Side-chain replacements in a nanobody designed against a Lentisphaera sigma factor

The starting design was a nanobody (VHH) modelled against a probable ECF sigma factor from Lentisphaera, possibly just one domain of it. It lay across a mostly helical surface, using all three CDR loops and part of its framework. The structures and the effects on binding were all computed, not measured.

Target sequence: MSQNTRYTLLKKLQNDSSEKNWEEFVQYYSPYIFVIIRRFNVGAHDSEELLQDVLVKIWKNISKFDAQKYECRFRTWLGVMIRNTVFNFFKSKASRNSRSNVNYDDIIGKLELMTEAEVNIISEREWKNHIAKLAWEKLKASFSEQTQKVFEESIKSDISNAELATKFAISESSVRVFKMRVRKAMHKEIIRLNSELET

Starting nanobody: QVQLAETGGGLVQPGGARTLSCAASESVSKFDYLGWYRQAPGKPRELVAEINWFGSRIYGDSLKGRFTISRDNAANTVNLQMNNLAPEDTALYYCNALRSDPSRAGEYWGQGTQVTVSS

This is the structural model for those sequences.
């Protein structure tokens, strides 16, 4: 693979805002953006609407992003944009719902005072989860159904290798081998995805 | 269609403990996020605890020392252990399950179970 001719998804979109590049960006980033919006206390219904608002803002402003000029990663830039969008959403909701039994002042105040560093912590935590999920969805068909189920059970519950071995009627050493094979492949794919998405 | 059913609510004395359970009509392993939210009177719904895709847990700001979320794949439940309960924990507690793909209908809520902490 040539490193000099390879543009990340972000760079491709900045250089060429074609429908194809935009659709690829939306495909990879929308689930991540949706989760970040929810971390700022937005319910899922409103989160879908706010996702569209954020995507429009990215479309309008992506050419202005410069990591060196702003001394931050794209995800921090995006996280701040999302936090500002959510802040304005709650301010508008509070204004429209002055007769409501719901008080949004606490959420609004927390969002207003949230630092860029705090936004970055949330953004990076959720990015790690997002990339791992993308990697698994891409890789899982290359493993047997049993390996898939063993791995998925191992990450979704506090279950020991011994308990996994009993559940799947295999040896503990087989459980360790299955988990190691998946983790090794996942590590490679996560590195590849981060390089491609310029995270 | 996925159904979520909460149990375990009720009246609790201050300092008490309680476990909420959420039974799902589909395997809990199919969701990317499983969690508990709560809504107190006059406040918006807030995150209490959530297990993400990799099994990492997050908690609301002031809650993680007293509350623990877990999954039980054999019972097909998501559980919330609440300790040292105080009157400010009085709320309607909701189970939530989410697939994080917004192009699919992927979020589900239970009807909620009331926890009331009073002297």
């Amino acid at each position: 693979m040539s490193q000099n001719t390879r543009y990340t998804l972000l760079k491709k979109l900045q250089n060429d805002s074609s429908e194809k590049n935009w659709e690829e960006f939306v495909q990879y980033y929308s689930p991540y953006i949706f989760v970040i919006i929810r971390r700022f206390n937005v319910g899922a219904h409103d989160s879908e609407e706010l996702l569209q608002d954020v995507l429009v803002k990215i479309w309008k402003n992506i050419s202005k992003f410069d990591a060196q000029k702003y001394e931050c990663r794209f995800r921090t830039w995006l996280g701040v944009m999302i936090r500002n969008t959510v802040f304005n959403f709650f301010k508008s909701k509070a204004s429209r719902n002055s007769r409501s039994n719901v008080n949004y002042d606490d959420i609004i105040g927390k969002l207003e005072l949230m630092t860029e560093a705090e936004v970055n912590i949330i953004s990076e935590r959720e990015w790690k989860n997002h990339i791992a999920k993308l990697a698994w969805e891409k890789l899982k068909a290359s493993f047997s159904e049993q390996t898939q189920k063993v791995f998925e059970e191992s990450i979704k519950s506090d279950i020991s290798n011994a308990e996994l071995a009993t559940k799947f009627a295999i040896s503990e050493s087989s459980v360790r081998v299955f988990k190691m094979r998946v983790r090794k492949a996942m590590h490679k794919e996560i590195i590849r995805l981060n390089s491609e998405l310029e995270t | 269609q996925v159904q979520l059913a909460e149990t375990g609510g009720g009246l609790v004395q201050p300092g008490g403990a309680r476990t909420l359970s959420c039974a799902a009509s589909e395997s809990v392993s199919k969701f990317d996020y499983l969690g508990w939210y709560r809504q107190a009177p006059g406040k918006p719904r807030e995150l209490v605890a959530e297990i993400n895709w990799f099994g990492s847990r997050i908690y609301g700001d002031s809650l993680k020392g007293r509350f623990t979320i877990s999954r039980d794949n054999a019972a097909n439940t998501v559980n919330l252990q609440m300790n040292n309960l105080a009157p400010e924990d009085t709320a309607l507690y909701y189970c939530n399950a989410l697939r994080s793909d917004p192009s699919r209908a992927g979020e589900y809520w239970g009807q909620g179970t009331q926890v009331t902490v009073s002297s």

Numbering runs sequentially along each chain and follows no antibody scheme. The binder's Y37, N96 and E107 converged on target R38, while its D32, E50 and D61 formed salt bridges with target K133, R39 and K110, respectively. In CDR2, W53 and F54 covered a patch around target A132, W136 and I155, and CDR3 lay over target P31 and F34. Each round began from the best design so far, called the parent sequence.

Round 1 made three replacements in the binder, K30I+S103G+A105I, at positions that had no steady contact with the target. Predicted affinity rose, and this became the parent sequence. I105 packed against target P31 and F34, whereas I30 and G103 only grazed target K156 and Q27. Nearby, binder E107 gained packing on target F34, and binder W109 on target A44. Better coverage of a hydrophobic patch is a plausible reason, but the gain cannot be assigned to any one replacement.

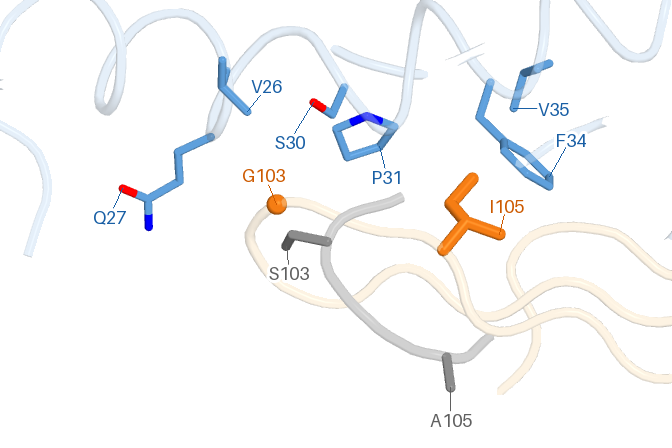
A105I and S103G near target Q27, P31 and F34, with old side chains gray, new ones orange and target residues blue. Each close-up shows one of several predicted models, with close polar atoms joined by dashes; a bond that most other predictions lack is treated as absent in the text.

Round 2 tried N96Y in CDR3, where the asparagine hydrogen-bonded to target R38. The design ranked about the same, so the parent sequence stayed. Tyrosine kept a hydrogen bond to R38 and also packed against it. There was evidently room for a ring, though the extra contact brought no clear benefit.

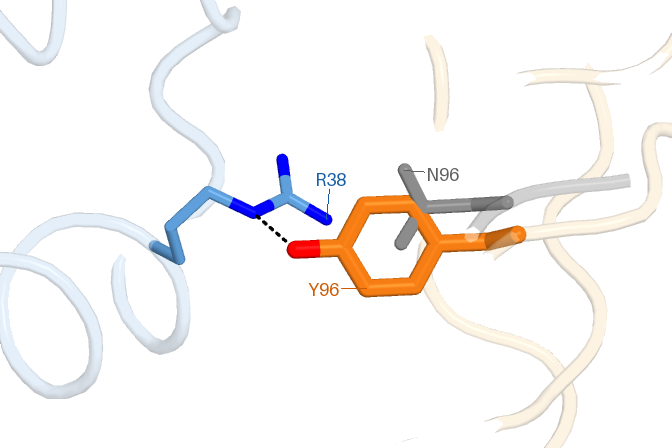
N96Y beside target R38.

Round 3 was G55L, at a CDR2 glycine that just brushed target I155. The predicted loss was large, and glycine was kept. Leucine packed against target I155, K156 and S157, so the contacts alone do not explain the result. Glycine can adopt backbone angles that other residues find costly, and this turn may depend on that freedom.

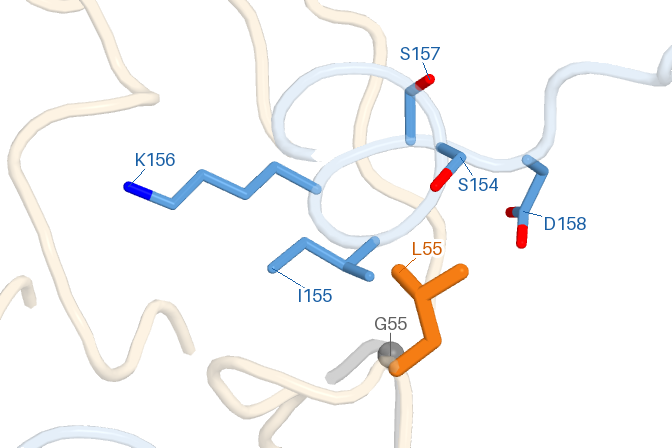
G55L with target I155, K156 and S157.

Round 4 combined S29P+L98M+G103N. In the parent sequence, S29 made a backbone hydrogen bond to target K156, L98 rested on target R38, and G103 lightly touched target Q27. The combination ranked worse and was dropped. Neither P29 nor the binder's new N103 held a steady contact, M98 lay on target F34 and V35 instead, and binder N52 lost its hydrogen bond to target N129. Proline restricts the backbone and lacks an amide hydrogen, which could have hurt CDR1, but the three effects cannot be separated.

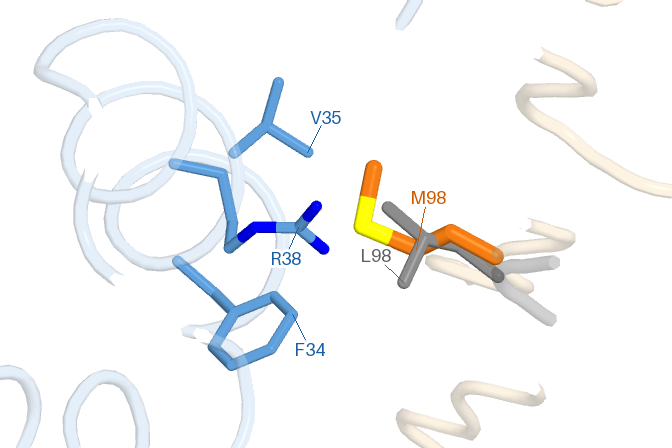
L98M among target F34, V35 and R38.

Round 5 tested Y33K in CDR1, where tyrosine packed on target V35 and hydrogen-bonded to target E126. Predicted affinity fell, so tyrosine stayed. Lysine still reached V35 and formed a salt bridge with E126. However, binder E50 lost its salt bridge to target R39 and sat close to the like-charged E126. The new ion pair probably came at the expense of the surrounding charge network.

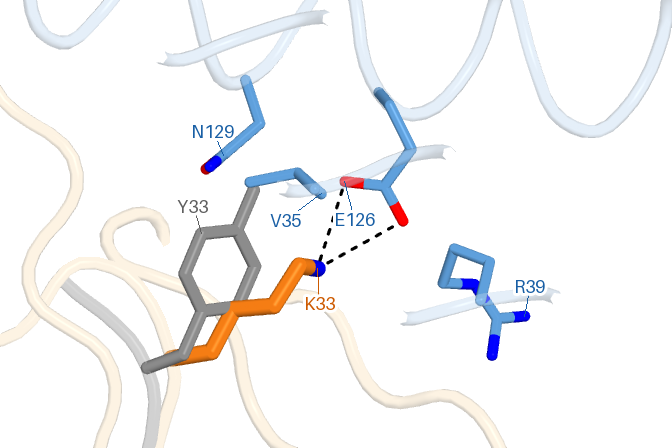
Y33K with target V35, R39, E126 and N129.

Round 6 brought D32Q to a CDR1 aspartate that packed against target K133 and formed a salt bridge with it. Predicted affinity hardly moved, and the replacement was not adopted. Glutamine kept the packing without the charge pair, while binder D101 picked up a salt bridge to K133. That second acid may have compensated.

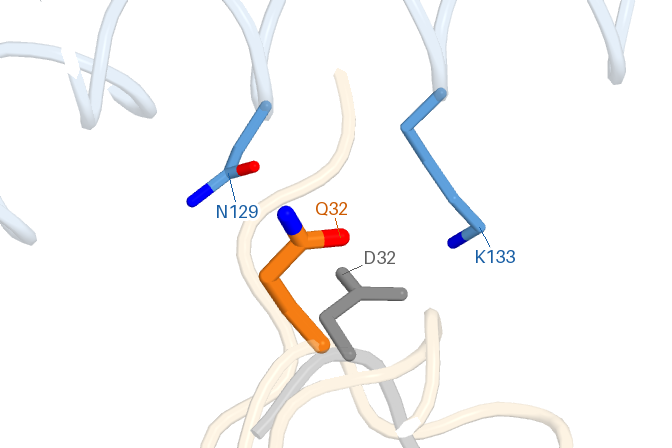
D32Q next to target N129 and K133.

Round 7 returned to the asparagine hydrogen-bonded to target R38, this time with N96Q. Predicted affinity was lower, and N96 remained. Glutamine made only glancing contact with the arginine. Since the much larger tyrosine had kept the bond and was tolerated, hydrogen-bond geometry seems to matter more here than size.

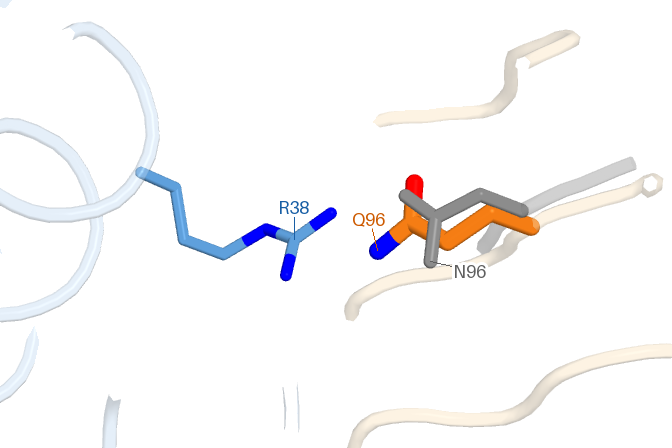
N96Q beside target R38.

Round 8 made the replacement R104K in CDR3, where arginine only skimmed target P31. The ranking was essentially unchanged, as was the parent sequence. Lysine touched P31 just as lightly, which fits an exchange of similar charges at the edge of the interface.

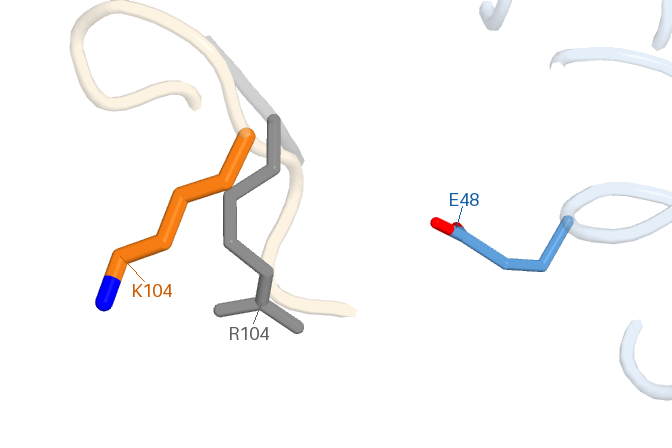
R104K shown with target E48.

Round 9 tried I105M at the isoleucine lying on target P31 and F34. Predicted affinity fell sharply, and isoleucine was retained. Methionine kept F34 but reached target L51 in place of P31, and the packing that binder E107 and W109 had gained in round 1 disappeared. Both side chains are hydrophobic, so shape is the likelier explanation: a compact, branched residue may seat this part of the loop better than a long, flexible one.

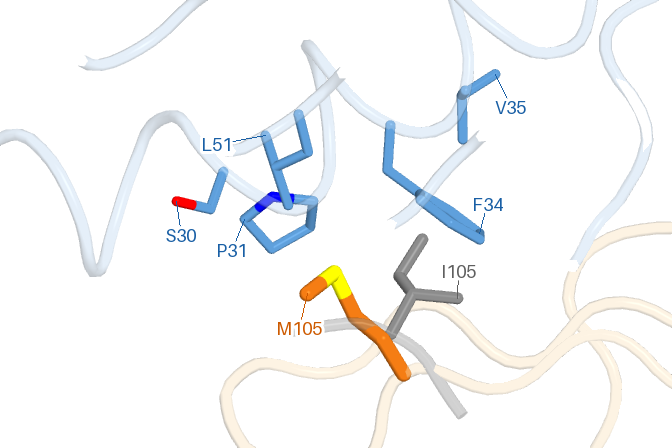
I105M among target P31, F34 and L51.

Round 10 was F54Y, at a CDR2 ring that rested on target N129 and A132. There was no clear predicted gain or loss, and the parent sequence stood. Tyrosine kept both contacts and added target I155, suggesting that the hydroxyl was accommodated but had little to offer.

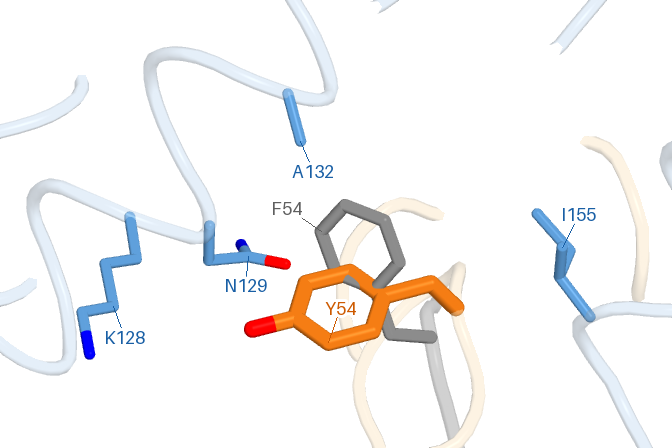
F54Y near target N129, A132 and I155.

Round 11 reversed a CDR3 charge with E107K. The glutamate had formed a salt bridge with target R38 and packed on target F34 and A44. This design ranked far worse and was discarded. The model could not place it reliably, so no new contacts can be described. Most likely, putting a positive charge beside R38 turned attraction into repulsion.

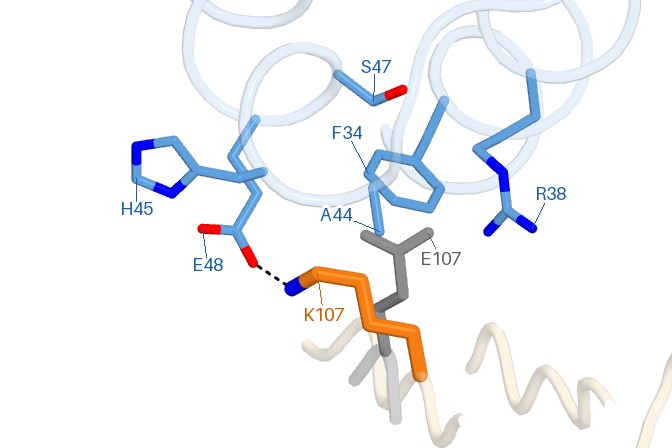
E107K with target F34, R38 and A44.

Round 12 tested P102K, at a CDR3 proline that packed against target Q27. The result was a predicted gain, and K102 joined the parent sequence. Lysine itself scarcely touched Q27, and the new contacts appeared in CDR1. There, D32 gained a backbone hydrogen bond to target N129, and Y33 packed on target E126 and N129. Removing proline's constraint may have let the binder settle differently, although that link is indirect.

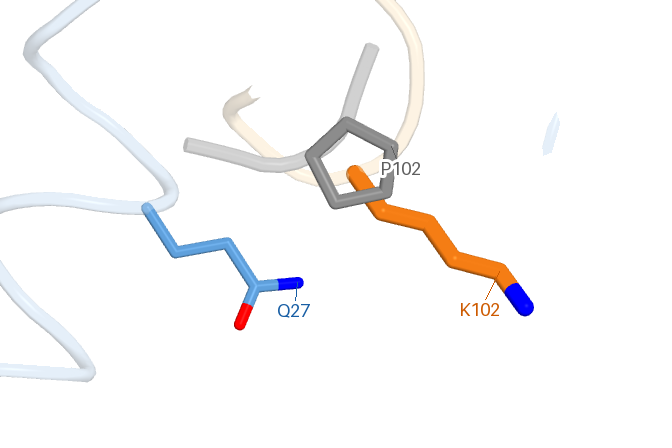
P102K beside target Q27.

Round 13 tried F54L, at the phenylalanine that now packed on target A132. Predicted affinity was higher, and this replacement was carried forward too. Leucine packed on both A132 and target N129 and made a backbone hydrogen bond to the latter. Elsewhere, binder S29 gained contact with target E152, while binder L98 and I105 lost packing on target F34 and S30, respectively. As tyrosine had made little difference, a smaller, nonaromatic side chain may be what let the loop approach the helix.

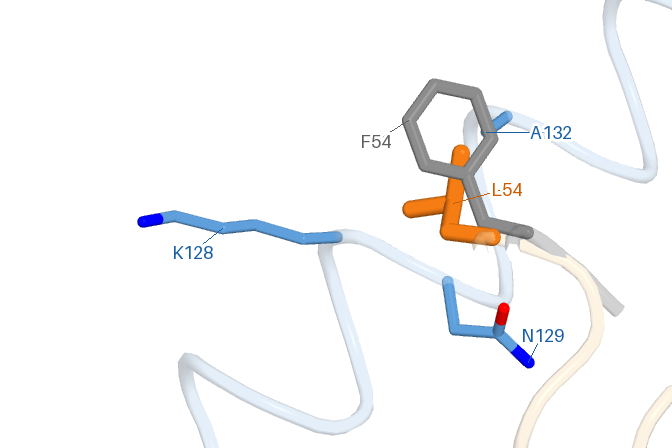
F54L with target K128, N129 and A132.

Round 14 made the replacement S56A, at a CDR2 serine with no lasting target contact. Predicted affinity stayed about level, and serine was kept. Alanine made no steady contact either, so the hydroxyl probably contributed little to the interface.

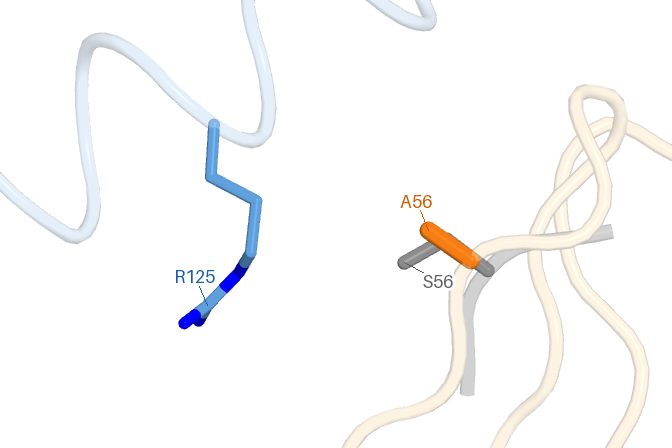
S56A shown with target R125.

Round 15 tested R104N, where the binder's arginine still only grazed target P31. It ranked about even with the parent sequence and was not taken up. Asparagine made the same faint contact. Together with the lysine result, this suggests that neither charge nor length mattered much here.

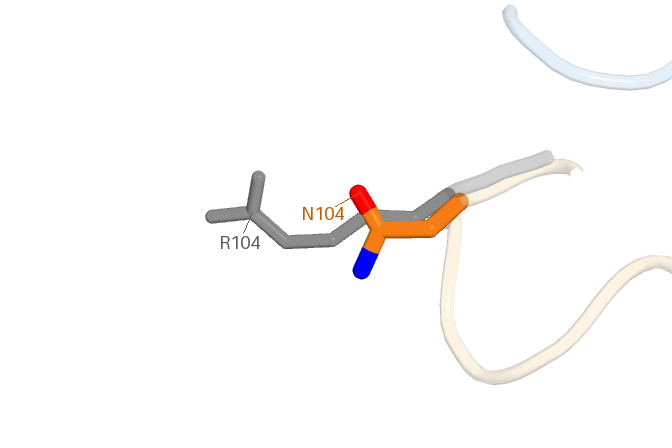
R104N, with no target residue close enough to be drawn.

The best design overall came from round 13 and carried K30I+F54L+P102K+S103G+A105I. Its predicted affinity was far higher than that of the starting design, and its interface was modelled with confidence.

Final nanobody: QVQLAETGGGLVQPGGARTLSCAASESVSIFDYLGWYRQAPGKPRELVAEINWLGSRIYGDSLKGRFTISRDNAANTVNLQMNNLAPEDTALYYCNALRSDKGRIGEYWGQGTQVTVSS

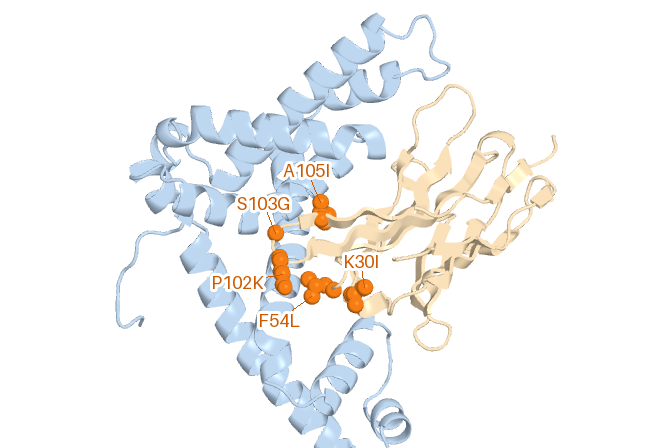
The whole final complex, with the target pale blue, the binder pale orange and side chains that differ from the start as orange spheres.

For this target, the predictions favored a binder that meets the basic residues with acids and well-placed hydrogen bonds. Target R38 was best served by an acid at binder position 107, supported by Y37 and a side chain at 96 that could keep its hydrogen bond, either asparagine or tyrosine. Binder E50 and D61 paired with target R39 and K110, though neither was varied, and the charge on binder D32 appeared dispensable. At binder position 33, tyrosine was favored over lysine for meeting target V35 and E126.

On the hydrophobic patches, the predictions favored compact, branched side chains: isoleucine at binder position 105 against target P31 and F34, and leucine at 54 against target N129 and A132. Binder W53, nestled among target W136, F151, I155 and M186, also carried the modelled interface, as did framework residues G42, P44, R71 and N73, but their replacement went untested. Lysine was preferred to proline at binder position 102, while 56 and 104 tolerated what was tried. The changes to avoid, as they are expected to reduce affinity, were above all a positive charge at 107, a bulky residue in place of G55 and methionine at 105, followed by lysine at 33, glutamine at 96 and the combination S29P+L98M+G103N.